The target was a cold-shock protein from Hyphomicrobiales.

Target sequence: MCKGTVKHYDGRKGVGIVIPDNGGKDLIIDIKALDRAGLGSPAIGQTLEFDVETDRHGREFAVSLRLT

Starting antibody Fv (H: marks heavy-chain and L: light-chain residues, numbered sequentially along each chain; target residues have no prefix): VH: EVQLVESGGGLVQPGGSLRLSCEASEITLSDNNMNWVRQAPGKGLEWVSIIFKDGDTDYADSVKGRFTISRDNSKNTMYLQMNSLRAEDTAVYYCARSLPYLSLPFWGQGTLVTVSS VL: QSVLTQPPSVSAAPGQKVTISCSGSSSLFSYQRVSWYQQLPGTAPKLLIYDNNKRPSGIPDRFSGSKSGTSATLGITGLQTGDEADYYCGTLDLIIDELVFGGGTKLTVL

Structure prediction before any mutation:
């Protein structure tokens, strides 16, 4: 379980960025994970809980998003 | 040392078909994400297609529906089936192994495809 | 579609330093990782830099990479006539999810 803060969100381009609380590198928010969680358009500065998964290119994504 | 050897290039008329091969040594293709990248004469690099370790595939919009990437694991060989060829497909075609974030540390020597009347 | 813009050419004398820029058209470029490729005349491209600033084994440290904001830079010091080549940046684009290359920069060593 990881926690972090939304740094960037653009629903039109399908891209979001979260800053992990643990000081790790910024993670891409999987837009489909937002849809599955019913979270809509998160606000910059909003805190989320998430798991980290790696895609087929090796990029790390924040998934299984939850409100804290 | 990893070696990738492309073959199957040649002269073909517009509307024709050609199959390229990339034979690999010292890596197992099914353990790697493998790519085709092309370069038209005097032009820059253009990514064409990828086949992932799990066999899933993806294509650049310019070739989608006309080109098919595949592999034969028993021969450790990757293929690019090119159909409905156009003059703008004229290029040297490279096979390349990708690392995470799609950097390409290993390239073959290339095979030339010329699409001309 | 993402666009990576490189100068078409750069030049400098042997022993000098050059930089080659690569500019992304989107603010999302700052979250993408950049690779650099050298293509000597008549040869396949060769990876010089990956993950913005890392060198593969065998690449001398006079080749360096950096990235800030929407711009990435390849630096080459101690220029040699053998460095005369085309140089390409590349990135896995976050929007189209495909590898995109810059248009290339021809380096001439005078």
């Amino acid at each position: 379980m990881c926690k972090g803060t939304v740094k960037h969100y653009d629903g039109r381009k399908g891209v979001g960025i979260v800053i992990p609380d643990n000081g790790g590198k910024d993670l891409i928010i999987d837009i489909k994970a937002l849809d599955r969680a019913g979270l809509g358009s998160p606000a910059i500065g909003q805190t989320l809980e998430f798991d980290v998964e790696t895609d087929r290119h090796g990029r790390e994504f924040a998934v299984s998003l939850r409100l804290t | 040392e990893v070696q990738l050897v492309e073959s199957g290039g040649g002269l073909v008329q517009p509307g024709g078909s050609l199959r390229l091969s990339c034979e690999a040594s010292e890596i197992t293709l099914s353990d790697n994400n493998m790519n085709w990248v092309r370069q038209a004469p005097g032009k820059g690099l253009e990514w064409v297609s990828i086949i992932f370790k799990d066999g899933d595939t993806d294509y650049a919009d310019s070739v989608k529906g006309r080109f098919t990437i595949s592999r034969d694991n028993s021969k450790n060989t990757m293929y690019l089936q090119m159909n409905s060829l156009r003059a703008e497909d004229t290029a040297v075609y490279y096979c390349a192994r990708s690392l995470p974030y799609l950097s390409l540390p290993f390239w073959g020597q290339g095979t030339l495809v010329t699409v001309s009347s | 579609q993402s666009v990576l813009t490189q100068p078409p050419s750069v030049s400098a004398a042997p022993g000098q330093k050059v930089t080659i820029s690569c500019s992304g058209s989107s603010s999302l470029f700052s979250y993408q990782r950049v690779s650099w490729y050298q293509q000597l005349p008549g040869t396949a491209p060769k990876l010089l830099i990956y993950d913005n600033n890392k060198r593969p084994s065998g690449i001398p440290d006079r080749f360096s990479g950096s990235k800030s904001g929407t711009s990435a830079t390849l630096g080459i010091t101690g220029l040699q006539t053998g460095d005369e080549a085309d140089y390409y940046c590349g990135t896995l684009d976050l929007i189209i999810d495909e590898l995109v290359f810059g248009g290339g920069t021809k380096l001439t060593v005078l």

All structures and binding outcomes described here were computed, not measured.

In round 1, incorporating L:L28K+L:Y31V+L:L92Y+L:L94Y was predicted to reduce affinity. In the parent, L:Leu28 rested on Val15, L:Tyr31 on Ile17, L:Leu92 on His57 and Arg59, and L:Leu94 on Ile28. The variant could not be placed reliably on the target. Disturbing so much largely nonpolar packing at once may have been the cause, but no single mutation could be blamed.

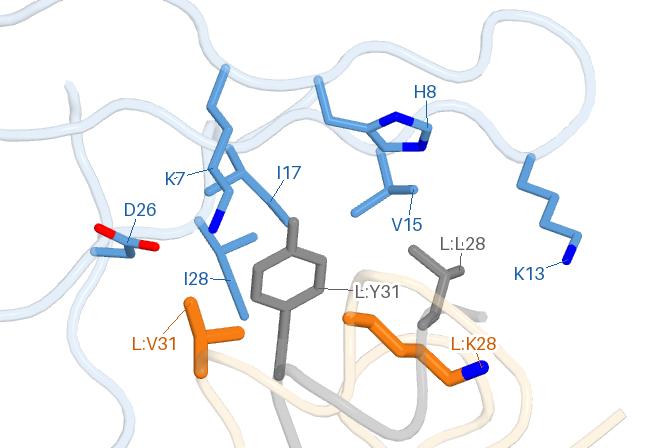
L:Y31V and L:L28K near Val15, Ile17 and Ile28, with old side chains in gray, new ones in orange and target residues in blue. Throughout, dashed lines are the polar contacts of just the one model drawn; the description keeps to bonds found in a majority of the models.

Round 2 put H:N33Q on the binder, and predicted affinity decreased relative to the parent. H:Asn33 in CDR-H1 had hydrogen-bonded to the backbone of Arg56, whereas glutamine gave no dependable pose. The amide was unchanged, so the extra methylene probably carried it out of position.

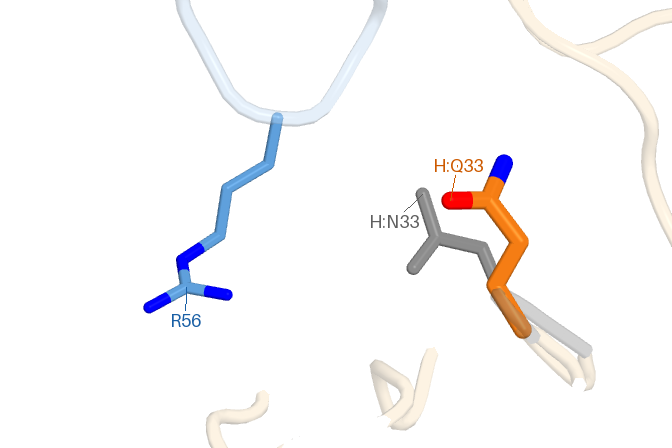
H:N33Q beside Arg56.

For round 3, the computed binding verdict on H:D56N+H:Y101M+H:L102R+L:Y31I was that it worsened. The mutations removed the charge that paired H:Asp56 with Arg56, the H:Tyr101 ring lying on Gly58 and Arg59, and the side chains touching His57 and Ile17. An added arginine may also have suited this basic region poorly, but the binding mode was too uncertain to separate these effects.

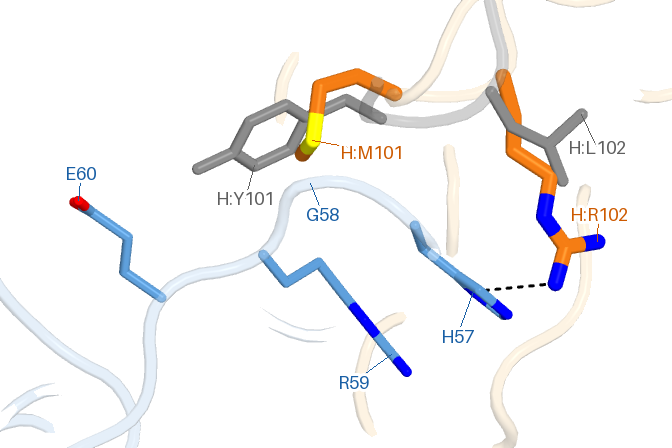
H:Y101M and H:L102R with His57, Gly58, Arg59 and Glu60.

In round 4, the L:L94I variant was expected to bind more tightly than the parent. L:Leu94 in CDR-L3 had packed against Ile28, and isoleucine kept that contact while also reaching Val15. Branching closer to the backbone apparently fitted this hydrophobic patch better at no change in size. This variant became the parent.

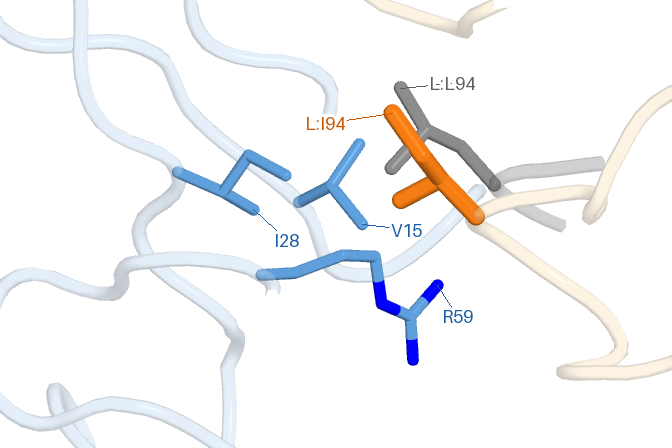
L:L94I with Val15, Ile28 and Arg59.

In round 5, modelled binding strength for H:F52Y seemed level with the parent. Like phenylalanine, tyrosine at this CDR-H2 position lay against Arg56 and His57. It added a hydrogen bond to His57, and H:Asp54 gained a salt bridge to Arg56. These polar gains may only have repaid the cost of displacing water, and the mutation was not kept.

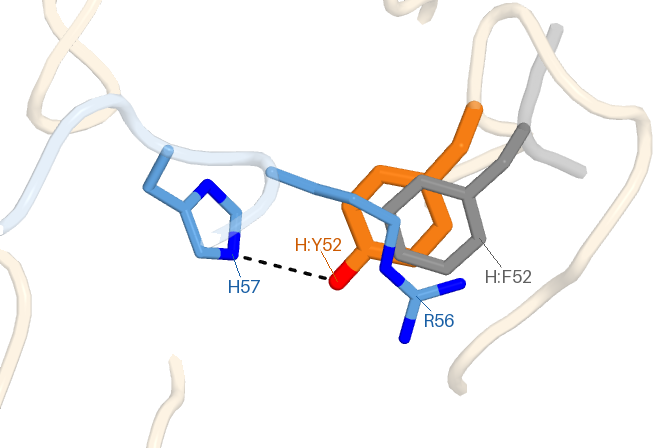
H:F52Y beside Arg56 and His57.

With L:L92H in round 6, predicted binding came out weaker than for the parent. L:Leu92 had packed against His57 and Arg59, and histidine left no credible pose. Although both target residues are polar, their flat faces and the aliphatic stem of arginine plausibly suited leucine better than a polar ring.

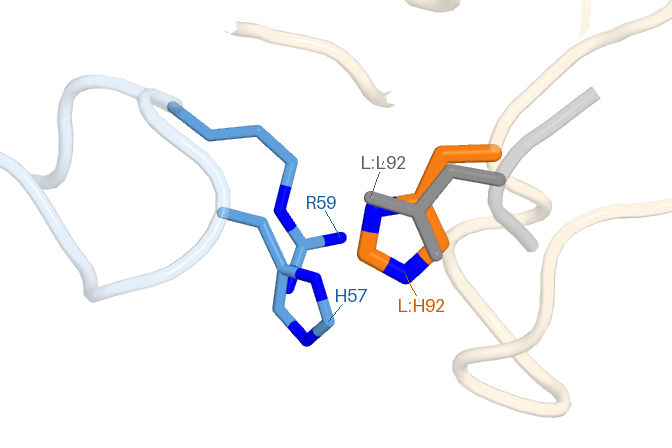
L:L92H beside His57 and Arg59.

Incorporating H:Y101T in round 7 was predicted to lower affinity. H:Tyr101 in CDR-H3 had covered Gly58 and Arg59, made a backbone-to-backbone hydrogen bond with His57, and bonded to the Gly58 backbone. Threonine held no lasting contact, and a new contact between H:Leu102 and Arg59 evidently did not compensate.

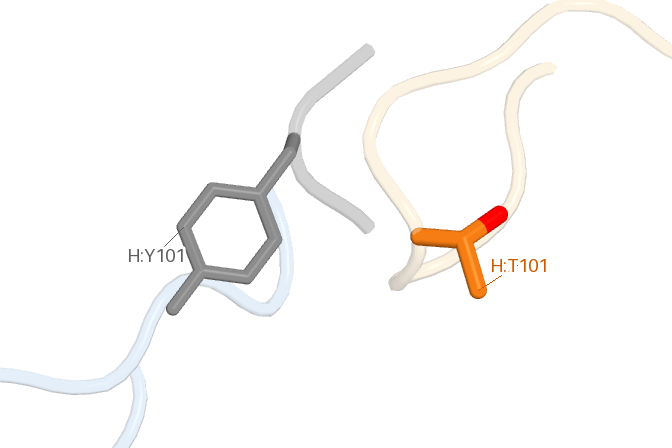
H:Y101T, with the old binder laid onto the new pose and no target residue near enough to draw.

Round 8 introduced H:Y101G, and computed affinity fell relative to the parent. Glycine only grazed His57 and Gly58, although L:Leu28 picked up His8. Like threonine, it lost even the main-chain hydrogen bond, suggesting that the packed tyrosine ring helped hold the CDR-H3 backbone against the target.

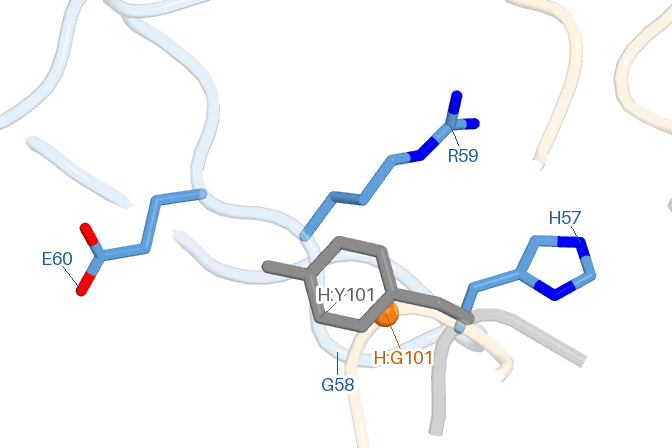
H:Y101G with His57, Gly58, Arg59 and Glu60.

For H:F52H+L:Y31I+L:L92M+L:D97Y in round 9, the verdict was that predicted binding worsened sharply. H:Phe52 and L:Leu92 had both contacted His57, L:Tyr31 had lain on Ile17, and L:Asp97 had formed a salt bridge with Arg59. No trustworthy pose emerged. Losing that charge pair while altering the packing could explain the drop, though the individual contributions were unresolved.

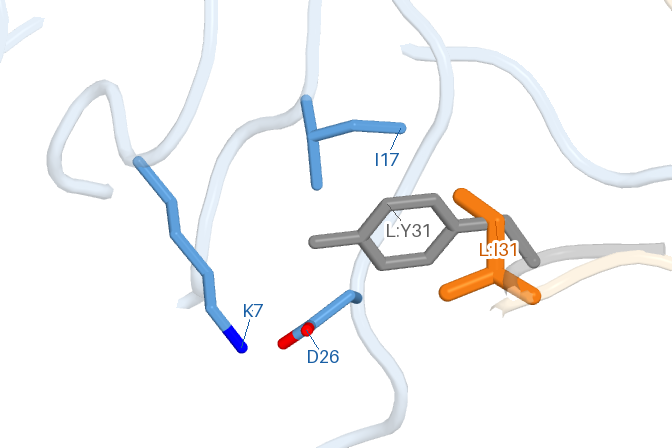
L:Y31I near Lys7, Ile17 and Asp26, with the variant laid onto the earlier design's pose.

In round 10, the H:L102F+L:Y31F variant was expected to bind less tightly than the parent. L:Phe31 kept Ile17 and added Lys7 and His8, while L:Asp51 gained a salt bridge to Lys25. However, H:Phe102 only brushed His57, where leucine had packed, and H:Tyr101 lost its packing and hydrogen bond at Gly58. The CDR-H3 losses may have outweighed the gains, but neither mutation was tested alone.

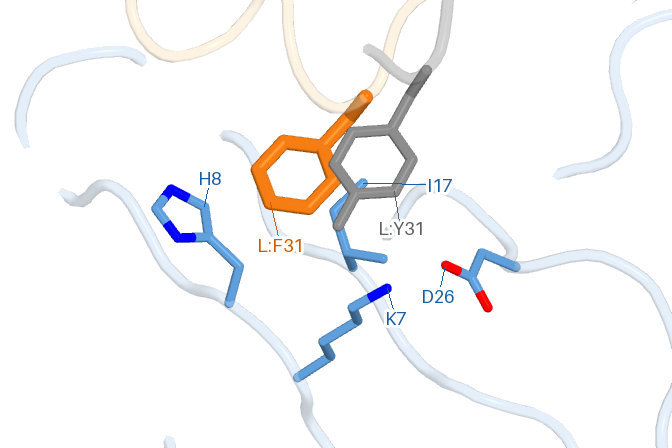
L:Y31F with Lys7, His8, Ile17 and Asp26.

In round 11, predicted binding strength for L:R33K appeared to match the parent. L:Arg33 in CDR-L1 had placed a positive charge near Lys25, and lysine did the same. Any repulsion presumably remained, and the parent was retained.

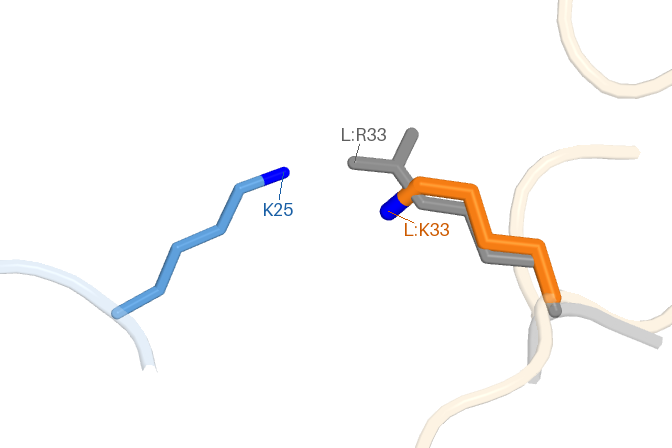
L:R33K beside Lys25.

With L:L28F in round 12, computed binding came out stronger than for the parent. Leucine at this CDR-L1 position had packed only on Val15, whereas phenylalanine spread across His8, Asp10, Val15, Gly16 and Ile17. The broad ring probably covered this strand surface more fully. The mutation was carried forward.

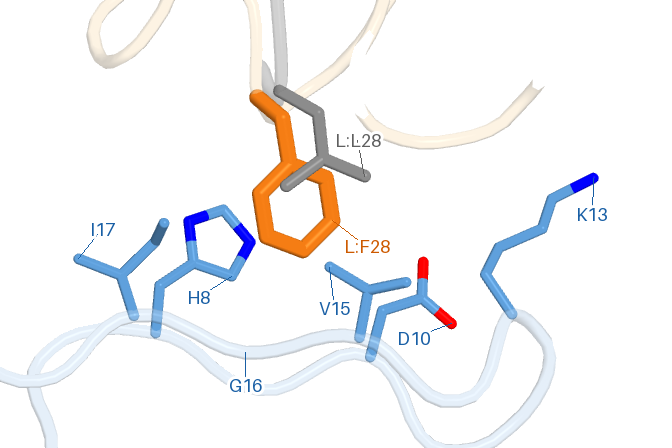
L:L28F with His8, Asp10, Lys13, Val15, Gly16 and Ile17.

In round 13, incorporating H:D54G+H:S103V+L:R33Y+L:I96L was predicted to boost affinity. L:Tyr33 packed against Lys25, replacing the like-charge pairing. H:Gly54 gave up a marginal contact with Arg56, and neither H:103 nor L:96 engaged the target steadily before or after. H:Tyr101 lost its hydrogen bond to Gly58. Relief of repulsion was a plausible explanation, though L:R33Y was never isolated, and all four mutations entered the parent.

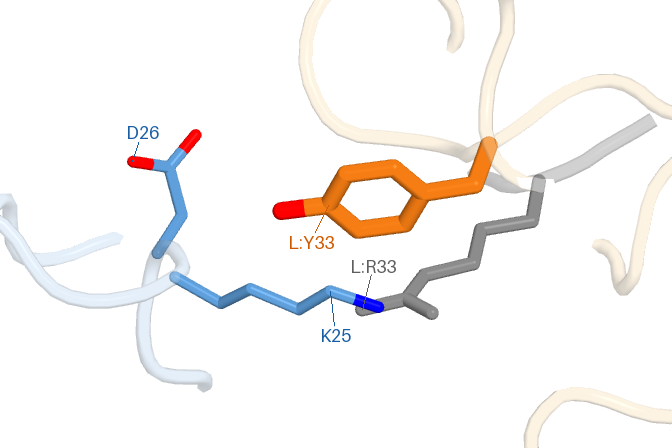
L:R33Y beside Lys25 and Asp26.

Round 14 placed H:L102G+L:S30E on the binder, and modelled affinity increased relative to the parent. Glycine gave up most of the leucine's contact with His57, and L:30 had no stable contact as either residue. Elsewhere, H:Pro100 packed on Gly58, H:Tyr101 hydrogen-bonded to the Glu60 backbone, and H:Asp58 gained a salt bridge to Arg56, while H:Asp56 lost packing there. Glycine may have let CDR-H3 settle differently, or glutamate may have complemented nearby positive charge. Both were kept.

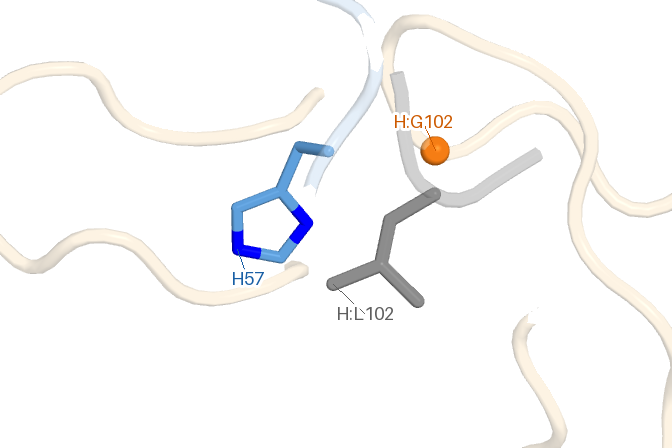
H:L102G beside His57.

In round 15, the computed verdict on H:F52I+H:D58E+H:L99I+H:P100W was that binding worsened greatly. The set removed the ring against Arg56 and His57, lengthened an acid paired with Arg56, altered a residue grazing His57, and replaced the proline on Gly58 with a bulky tryptophan. No reliable pose was found. Crowding or reshaping around this target loop was possible, but could not be traced to one mutation.

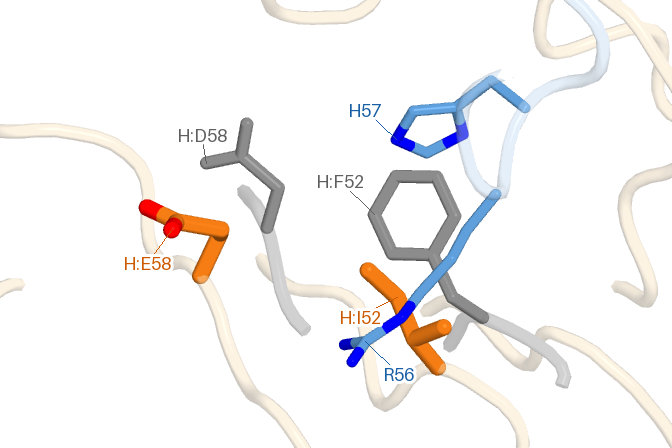
H:F52I and H:D58E with Arg56 and His57.

The best design overall came from round 14 and carried H:D54G+H:L102G+H:S103V+L:L28F+L:S30E+L:R33Y+L:L94I+L:I96L. It was predicted to bind far better than the starting antibody, with a confidently modelled interface.

Final design: VH: EVQLVESGGGLVQPGGSLRLSCEASEITLSDNNMNWVRQAPGKGLEWVSIIFKGGDTDYADSVKGRFTISRDNSKNTMYLQMNSLRAEDTAVYYCARSLPYGVLPFWGQGTLVTVSS VL: QSVLTQPPSVSAAPGQKVTISCSGSSSFFEYQYVSWYQQLPGTAPKLLIYDNNKRPSGIPDRFSGSKSGTSATLGITGLQTGDEADYYCGTLDIILDELVFGGGTKLTVL

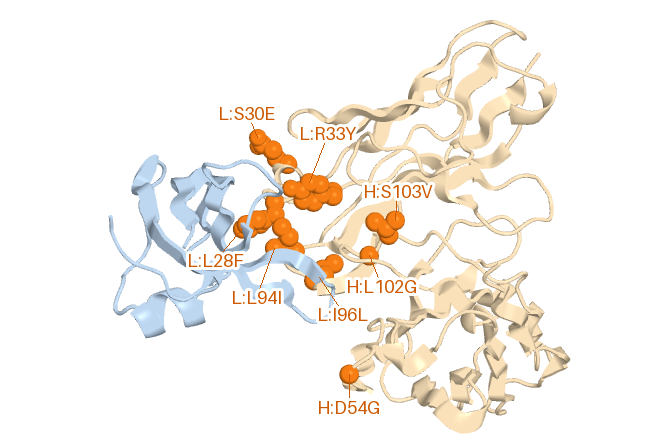
The whole final complex, with the target in pale blue, the binder in pale orange and side chains that differ from the start as orange spheres.

Taken together, the predictions favored a binder that gripped the Arg56 to Glu60 segment while covering the neighboring strand surface. On that segment, they favored the short amide of H:Asn33 at the Arg56 backbone, phenylalanine or tyrosine at H:52, the ring of H:Tyr101, and nonpolar L:Leu92 against His57 and Arg59. The best design also paired H:Asp56, H:Asp58 and L:Asp97 with the arginines, although L:Asp97 sat near the like-charged Asp55, and it combined H:Pro100 on Gly58 with glycine at H:102.

On the strands, the predictions favored an aromatic ring at L:28 over Val15 and Ile17 and isoleucine at L:94 against Ile28, each supported by a single mutation. L:Tyr31 and L:Ile95 completed that cover. Near Lys25, the best design offered neutral L:Tyr33, which also hydrogen-bonded to the Asp26 backbone, and acidic L:Asp51, though neither was tested separately.

The predictions argued against lengthening H:Asn33, shrinking H:Tyr101, putting histidine at L:92, or replacing several established contacts at once. Adding a hydroxyl at H:52 or exchanging one positive charge for another beside Lys25 brought no predicted benefit.